# Mutating a minibinder against a Streptomyces secreted protein

The target, a secreted protein or lipoprotein from Streptomyces: MDPTERAKTDAIGVYNAYWQQMQLAYAKASTDGTDIRKYAVSPVLNGVEDEMKNLRSAHRIVVGQVGVGNPTVTSIALNQKVPSASISSCLDIGHWDMVDQATKKKVALPPERRTKYVTLATVERWPDGWKVIKDDPQDRPC

The starting binder, 81 residues long: MDELEKNKRLFKFFISDPKKIREVFKKFKERYEKENKKGKLSEKKIEKLLKETAEEYGVKDFESALNMLKVIFADIIEENQ

The predicted pose of the binder on its target:
């Protein structure tokens, strides 16, 4: 496999693993006991921790599944001190439900809400593997 | 504004067109701060203020607007407890 294509494959693999850990974290409103720090670092990790705090304060969790649609490397720069890549994907949150932590009752959400949207991620290759460093939801449907 | 930027992913649970709801929460925060300077607001009054502000912008579902407040602006809610 071409080294650039191997790098793209590895970056996408880490991005998918990051979303698996995100689902685990959201399901208990905590990153404790997840492997998210294996696949993500600040600033995105700080953002995730802030989101967990907000969910805990509101006594909410998010359960179900996130669809990570067609993750695609849109740019990759391997010839720099810290190699990096950009990944675009169509995130589907239509089966990812916010519920009350105690009762598991679904939180009322607007019926017209968009459940599929583009998100843009930045990943970097660190000595121990690729890391998601940014994940930026867009106001763009898919 | 700062809370909306910090909570973009959580925000996506609540709204498909973020411009309108950003204006609702921006206006709500302005009104909350103005009223809070006049005296402490009860949780009931805070919820009423959000409901009235959301209705001005055509937001039909008060329960959803309240749920957004509780999650997106948890710091405001905690500071008034």
């Amino acid at each position: 496999m071409d080294p650039t294509e191997r790098a793209k494959t590895d970056a996408i693999g880490v991005y998918n693993a990051y979303w698996q850990q995100m689902q685990l974290a959201y399901a208990k409103a905590s990153t404790d006991g997840t492997d998210i720090r294996k696949y993500a670092v600040s600033p995105v990790l700080n953002g995730v921790e802030d989101e967990m705090k907000n969910l805990r304060s509101a006594h909410r969790i998010v359960v179900g599944q996130v669809g990570v649609g067609n993750p695609t490397v849109t740019s990759i720069a391997l010839n720099q001190k810290v190699p990096s890549a950009s990944i675009s994907s169509c995130l589907d949150i239509g089966h990812w439900d916010m519920v009350d932590q105690a009762t598991k009752k679904k939180v009322a959400l607007p019926p017209e809400r968009r459940t599929k949207y583009v998100t843009l991620a930045t990943v970097e290759r660190w000595p121990d593997g690729w890391k998601v460093i940014k994940d930026d939801p867009q106001d763009r449907p898919c | 504004m700062d809370e909306l930027e910090k909570n973009k992913r959580l925000f996506k649970f609540f709204i498909s067109d973020p411009k309108k709801i950003r204006e609702v929460f921006k206006k709500f925060k302005e009104r909350y701060e103005k009223e809070n300077k006049k005296g402490k607001l009860s949780e009931k009054k805070i919820e009423k203020l959000l409901k009235e502000t959301a209705e001005e912008y055509g937001v039909k579902d008060f329960e959803s607007a309240l749920n957004m407040l509780k999650v997106i602006f948890a710091d405001i809610i905690e500071e008034n407890q």

The target's site spans helices bearing Met22, Glu51 and Leu55, strands bearing Trp96, Met98 and Asp135, and loops bearing Leu109, Arg114 and Asp139. All structures and binding outcomes here are computed predictions, not laboratory measurements. Each design mutates the template, meaning the best binder so far.

## Leu10 to His

Leu10, in the binder's first helix, packs against target Glu51 and Leu55. Binding is predicted to worsen with histidine. No reliable pose emerges, perhaps because a polar ring substitutes poorly for leucine's aliphatic surface.

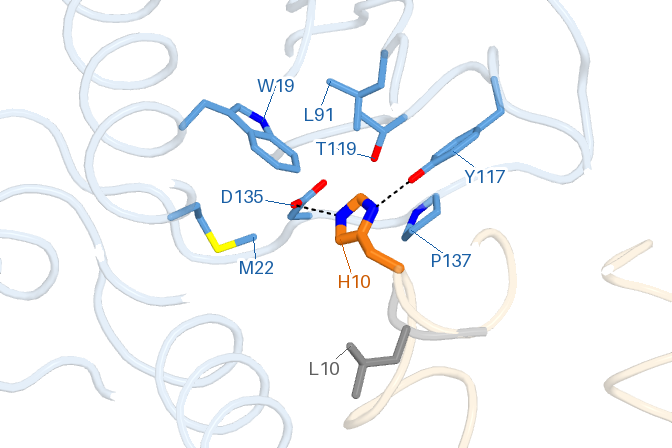
Leu10 to His near target Trp19, Met22 and Tyr117, with the old side chain gray, the new one orange and target residues blue. Here and below, any dashes link polar atoms that lie close in one sampled model; some don't hold up in repeat predictions, and the text doesn't count them.

## Asp75 to Glu

Asp75, in the binder's fifth helix, grazes target Lys53. The glutamate variant is predicted to engage the target about as strongly as the template. The longer side chain forms a salt bridge with Lys53, but water may compete away its benefit. Asp75 stays.

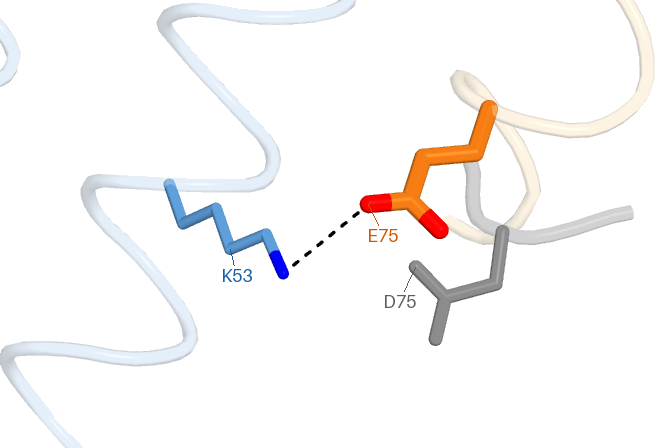
Asp75 to Glu beside target Lys53.

## Arg9 to Gly

Binder Arg9, in the first helix, packs against target Met22 and Glu51, hydrogen-bonds to Tyr26 and forms salt bridges with Glu51 and Asp135. The glycine variant shows reduced predicted binding. It has no dependable pose, plausibly because glycine supplies neither charge nor packing surface.

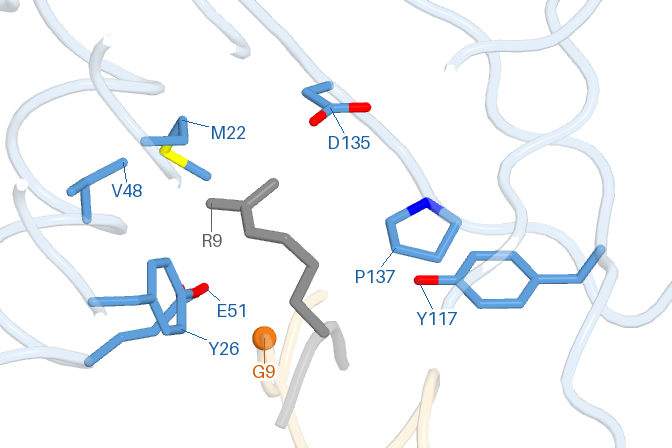
Arg9 to Gly, laid onto the template's pose, near target Met22, Glu51 and Asp135.

## Ala74 to Pro

Ala74, in the binder's fifth helix, only brushes target Asn54 and Ser57. With proline, computed affinity improves over the template. The ring packs against both residues and may stiffen the local backbone, while binder Arg9 gains a hydrogen bond to the backbone of target Asp135. This design becomes the template.

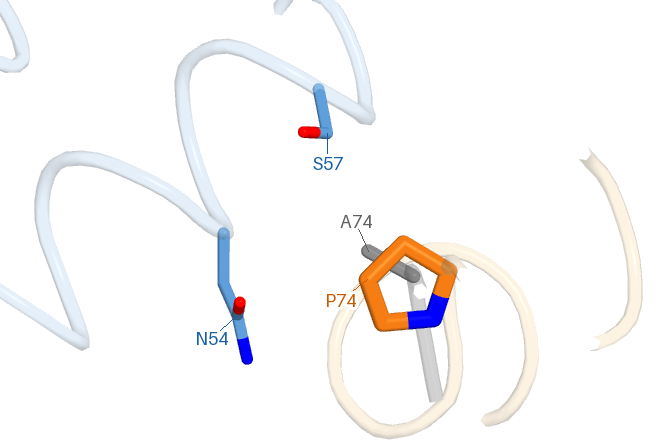
Ala74 to Pro beside target Asn54 and Ser57.

## Arg22 to Ala

Arg22, in the binder's second helix, forms a salt bridge with target Asp139. Relative to the template, alanine makes a poorer predicted binder. It keeps no lasting target contact, suggesting that the charge pair is useful.

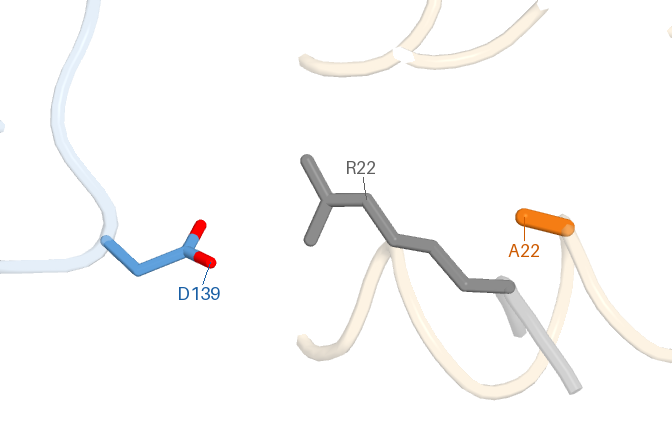
Arg22 to Ala near target Asp139.

## Phe14 to Gly

Phe14, in the binder's first helix, rests on target Met98 and Leu109. Glycine leaves the predicted hold on the target looser. The binder shifts, and Gly14 makes a backbone hydrogen bond with target Arg114, apparently a poor exchange for hydrophobic packing.

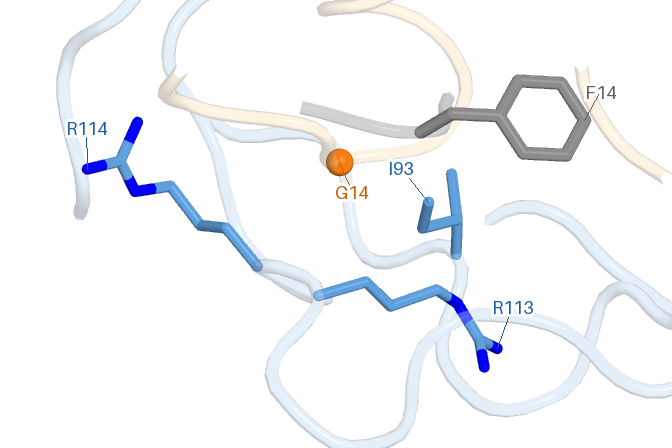
Phe14 to Gly, with the old binder laid onto the new pose, near target Ile93, Arg113 and Arg114.

## Lys48 to Glu

Lys48, in the binder's third helix, has no persistent contact with the target. Glutamate here likely improves binding, according to the prediction. It also stays off the interface, so contacts do not explain the gain, though charge balance within the binder might. This design becomes the template.

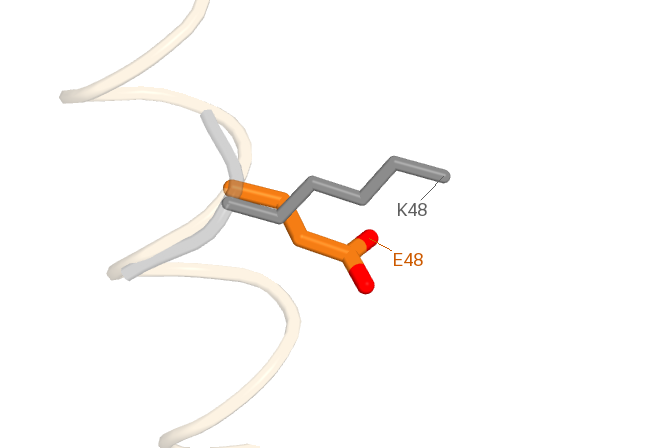
Lys48 to Glu, with no target residue near enough to draw.

## Arg9 to Pro

Binder Arg9 now bonds to the backbone of target Asp135, alongside its contacts with Met22, Tyr26 and Glu51. The proline variant is predicted to engage the target far less strongly than the template. The pose shifts, and Pro9 merely skims target Tyr26, Gly47 and Glu51. Proline removes the salt bridges and probably distorts the helix.

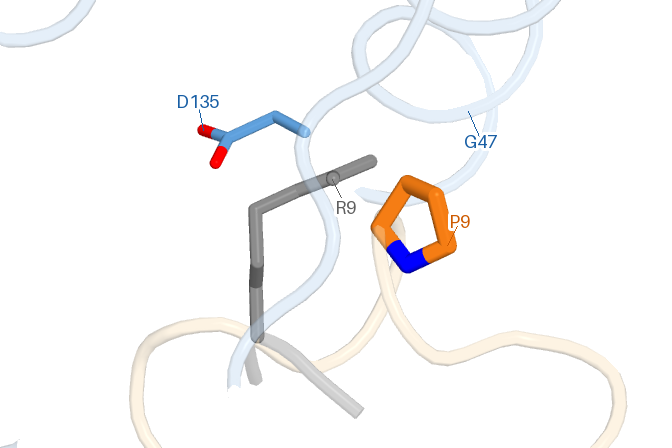
Arg9 to Pro, with the old binder laid onto the new pose, near target Gly47 and Asp135.

## Val71 to Lys

Val71, in the binder's fourth helix, packs against target Leu55 and Ala58, and its backbone hydrogen-bonds to Asn54. The lysine variant shows greatly reduced predicted binding. Lys71 makes only glancing contact with target Ala58 and Arg60. A long cation probably suits neither the nonpolar patch nor the neighboring arginine.

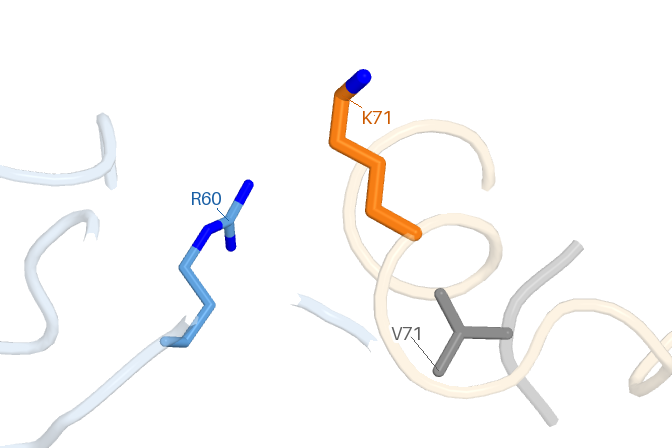
Val71 to Lys, with the old binder laid onto the new pose, near target Arg60.

## Arg9 to Ile

Binder Arg9 links target Glu51 and Asp135 while lying against Met22. With isoleucine, computed affinity falls far below the template's. No trustworthy pose is found, suggesting that hydrophobic bulk cannot replace polar bonds between these carboxylates.

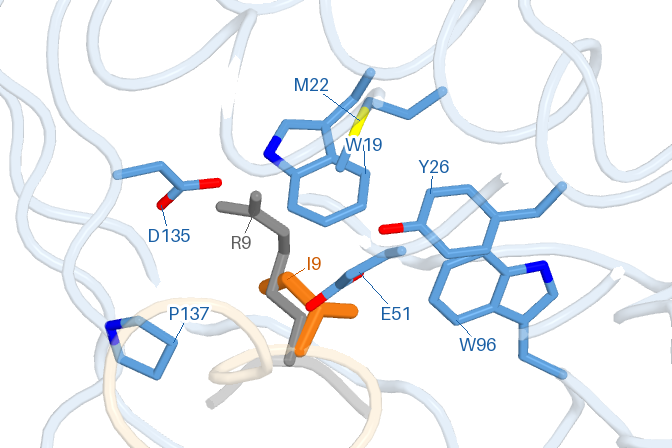
Arg9 to Ile near target Met22, Glu51 and Asp135.

## Phe13 to Tyr

Phe13, in the binder's first helix, nestles among target Val62, Ile93, Trp96, Met98 and Leu109. Tyrosine makes a much poorer predicted binder. Its ring keeps Trp96 but otherwise meets target Trp19, Leu91 and Pro137, and the contacts of binder Arg9 rearrange. The original hydrophobic pocket seems unable to accommodate a hydroxyl.

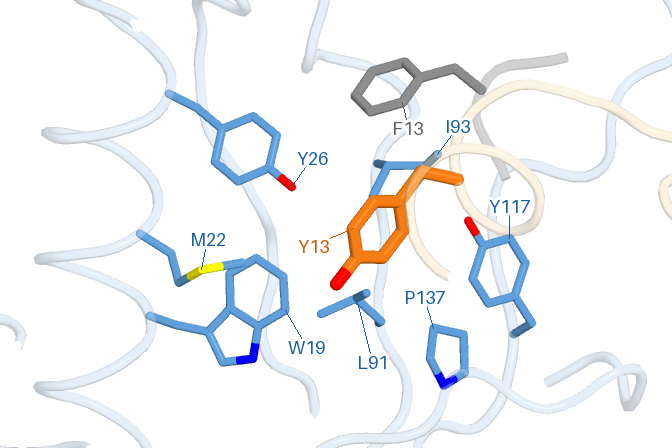
Phe13 to Tyr near target Trp19, Leu91 and Pro137.

## Leu10 to Trp

Binder Leu10 lies against target Glu51 and Leu55. Tryptophan leaves the predicted hold far looser. As with histidine, the pose is uncertain. Both results suggest a space shaped for a modest aliphatic side chain rather than a rigid ring.

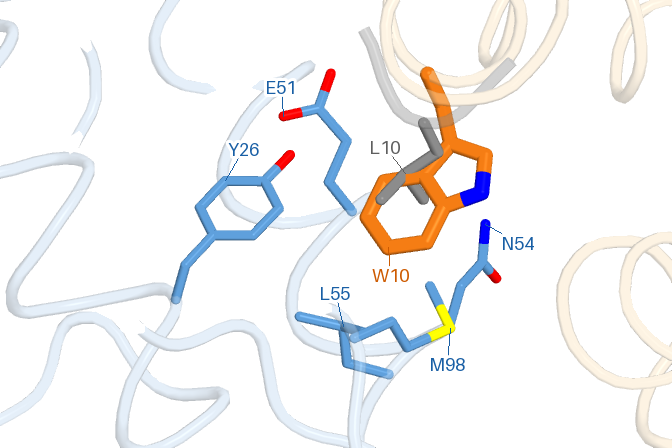
Leu10 to Trp near target Glu51, Asn54 and Leu55.

## Ile15 to Trp

Ile15, in the loop after the binder's first helix, forms a backbone-to-backbone hydrogen bond with target Arg114. The forecast for tryptophan is worse binding. It keeps that bond and packs against target Arg114, Tyr117, Asp139, Arg140 and Pro141. However, binder Pro18 loses Arg114 and binder Arg9 loses Tyr26, so the bulk may unsettle existing contacts.

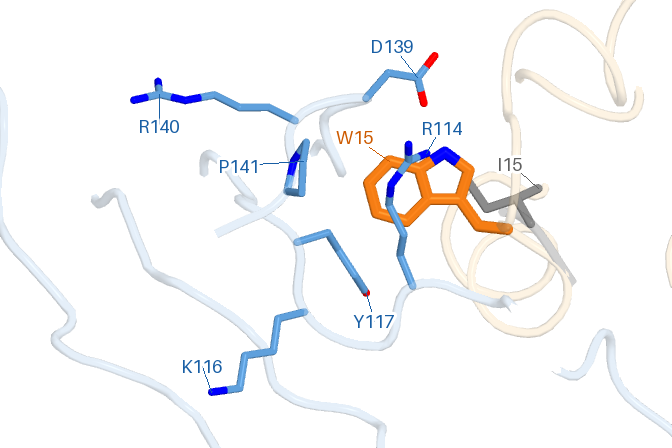
Ile15 to Trp among target Arg114, Tyr117, Asp139 and Pro141.

## Pro18 to Ser

Pro18, in the binder's second helix, packs against target Arg114 and Asp139. The serine variant is expected to engage the target far more weakly than the template. Ser18 hydrogen-bonds to Asp139, but the packing goes, as does the backbone bond from binder Ile15 to Arg114. Proline's rigidity may hold the preceding loop in place.

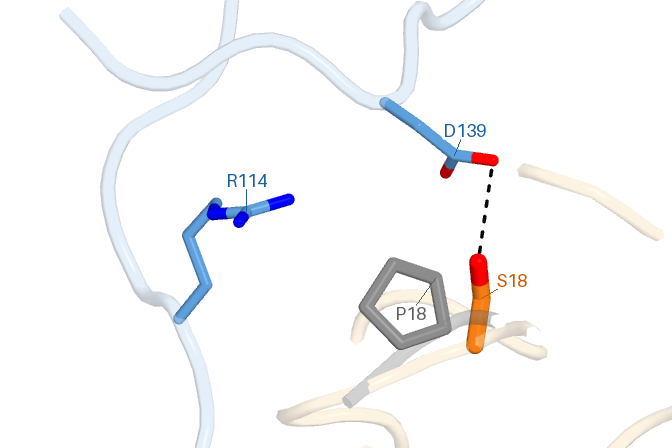
Pro18 to Ser beside target Arg114 and Asp139.

## Lys12 to Asn

Lys12, in the binder's first helix, lies along target Tyr117 and Pro137, bonds to the backbone of Gln138 and pairs with Asp139. The asparagine variant shows reduced predicted binding. Only the Tyr117 contact survives, presumably because asparagine lacks lysine's reach and charge.

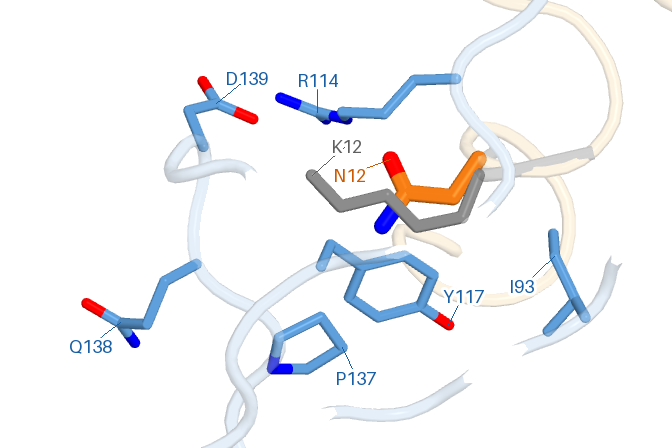
Lys12 to Asn near target Tyr117, Pro137, Gln138 and Asp139.

## Lys70 to Val

Lys70, in the binder's fourth helix, sits near the like charge of target Arg60. With valine, computed affinity declines relative to the template. Val70 removes the apparent repulsion and packs against target Ala58, so the contacts do not account for the loss. Valine's low helix propensity may contribute.

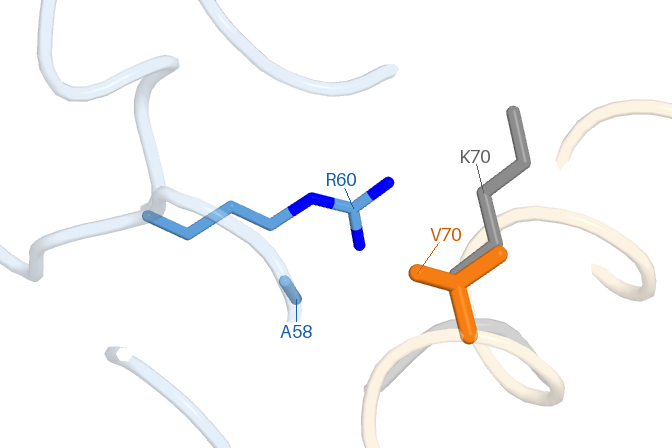
Lys70 to Val beside target Ala58 and Arg60.

## Arg9 to Lys

Binder Arg9 combines salt bridges to target Glu51 and Asp135 with hydrogen bonds to Tyr26 and the Asp135 backbone. Lysine makes a far poorer predicted binder. It retains the salt bridges and packs against target Trp19, Met22, Glu51 and Pro137, but lacks those hydrogen bonds. Taken with glycine, proline and isoleucine, this suggests that the site needs arginine's broad guanidinium group, beyond charge alone.

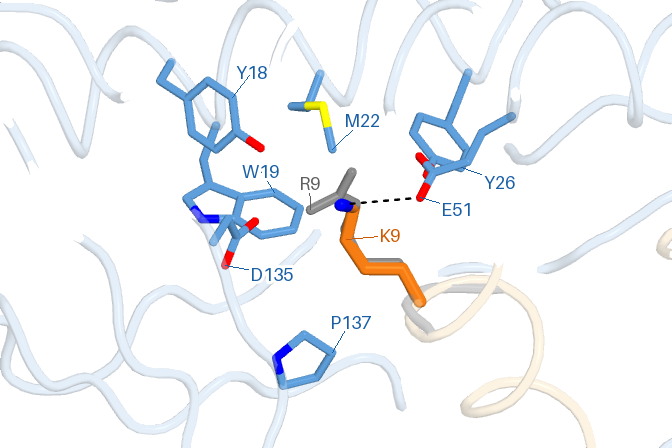
Arg9 to Lys among target Trp19, Met22, Glu51 and Asp135.

## Ile15 to Asn

Binder Ile15 contacts target Arg114 through its backbone. Asparagine leaves the predicted hold tighter than the template's. The backbone bond persists and the side chain adds no contact, so the interface offers no clear explanation. A small polar residue may suit this loop better than isoleucine or tryptophan. This design becomes the template.

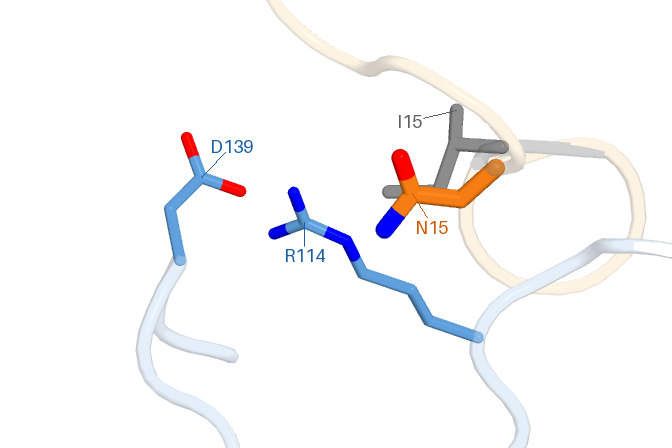
Ile15 to Asn near target Arg114 and Asp139.

## What the target wants from a binder

The best design carries Ala74 to Pro, Lys48 to Glu and Ile15 to Asn. It is predicted to bind far better than the starting binder, with a confidently modelled interface.

Its sequence: MDELEKNKRLFKFFNSDPKKIREVFKKFKERYEKENKKGKLSEKKIEELLKETAEEYGVKDFESALNMLKVIFPDIIEENQ

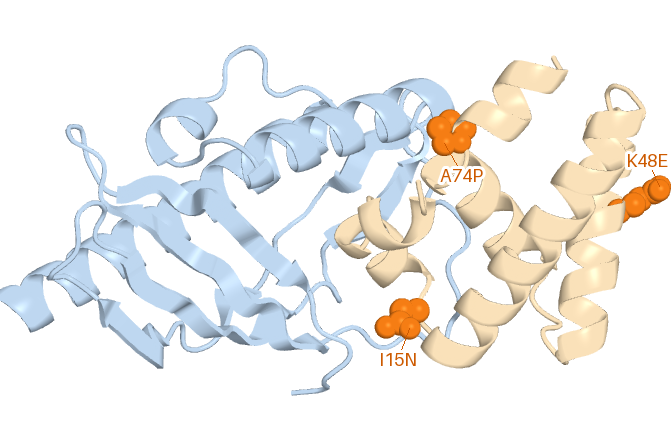
The final complex, with the target pale blue, the binder pale orange and the mutated side chains as orange spheres.

The predictions favor an interface built on the binder's first helix. Position 9 needs arginine between target Glu51 and Asp135, and position 10 prefers leucine against target Leu55. Phenylalanines at 13 and 14 cover the hydrophobic surface around target Met98 and Leu109. Binder Lys12 and Arg22 supply long, positive side chains for target Asp139.

Around this core, the predictions favor asparagine at binder position 15 and proline at 18, both by target Arg114, and valine at 71 and proline at 74, both by target Asn54. They also prefer lysine to valine at 70, and glutamate to lysine at 48, away from the interface.

They disfavor rings at binder position 10, a hydroxyl at 13, glycine at 14, great bulk at 15 and a positive charge at 71. Even a conservative swap can be costly at the core, and an added contact is worth little if it disturbs those already in place.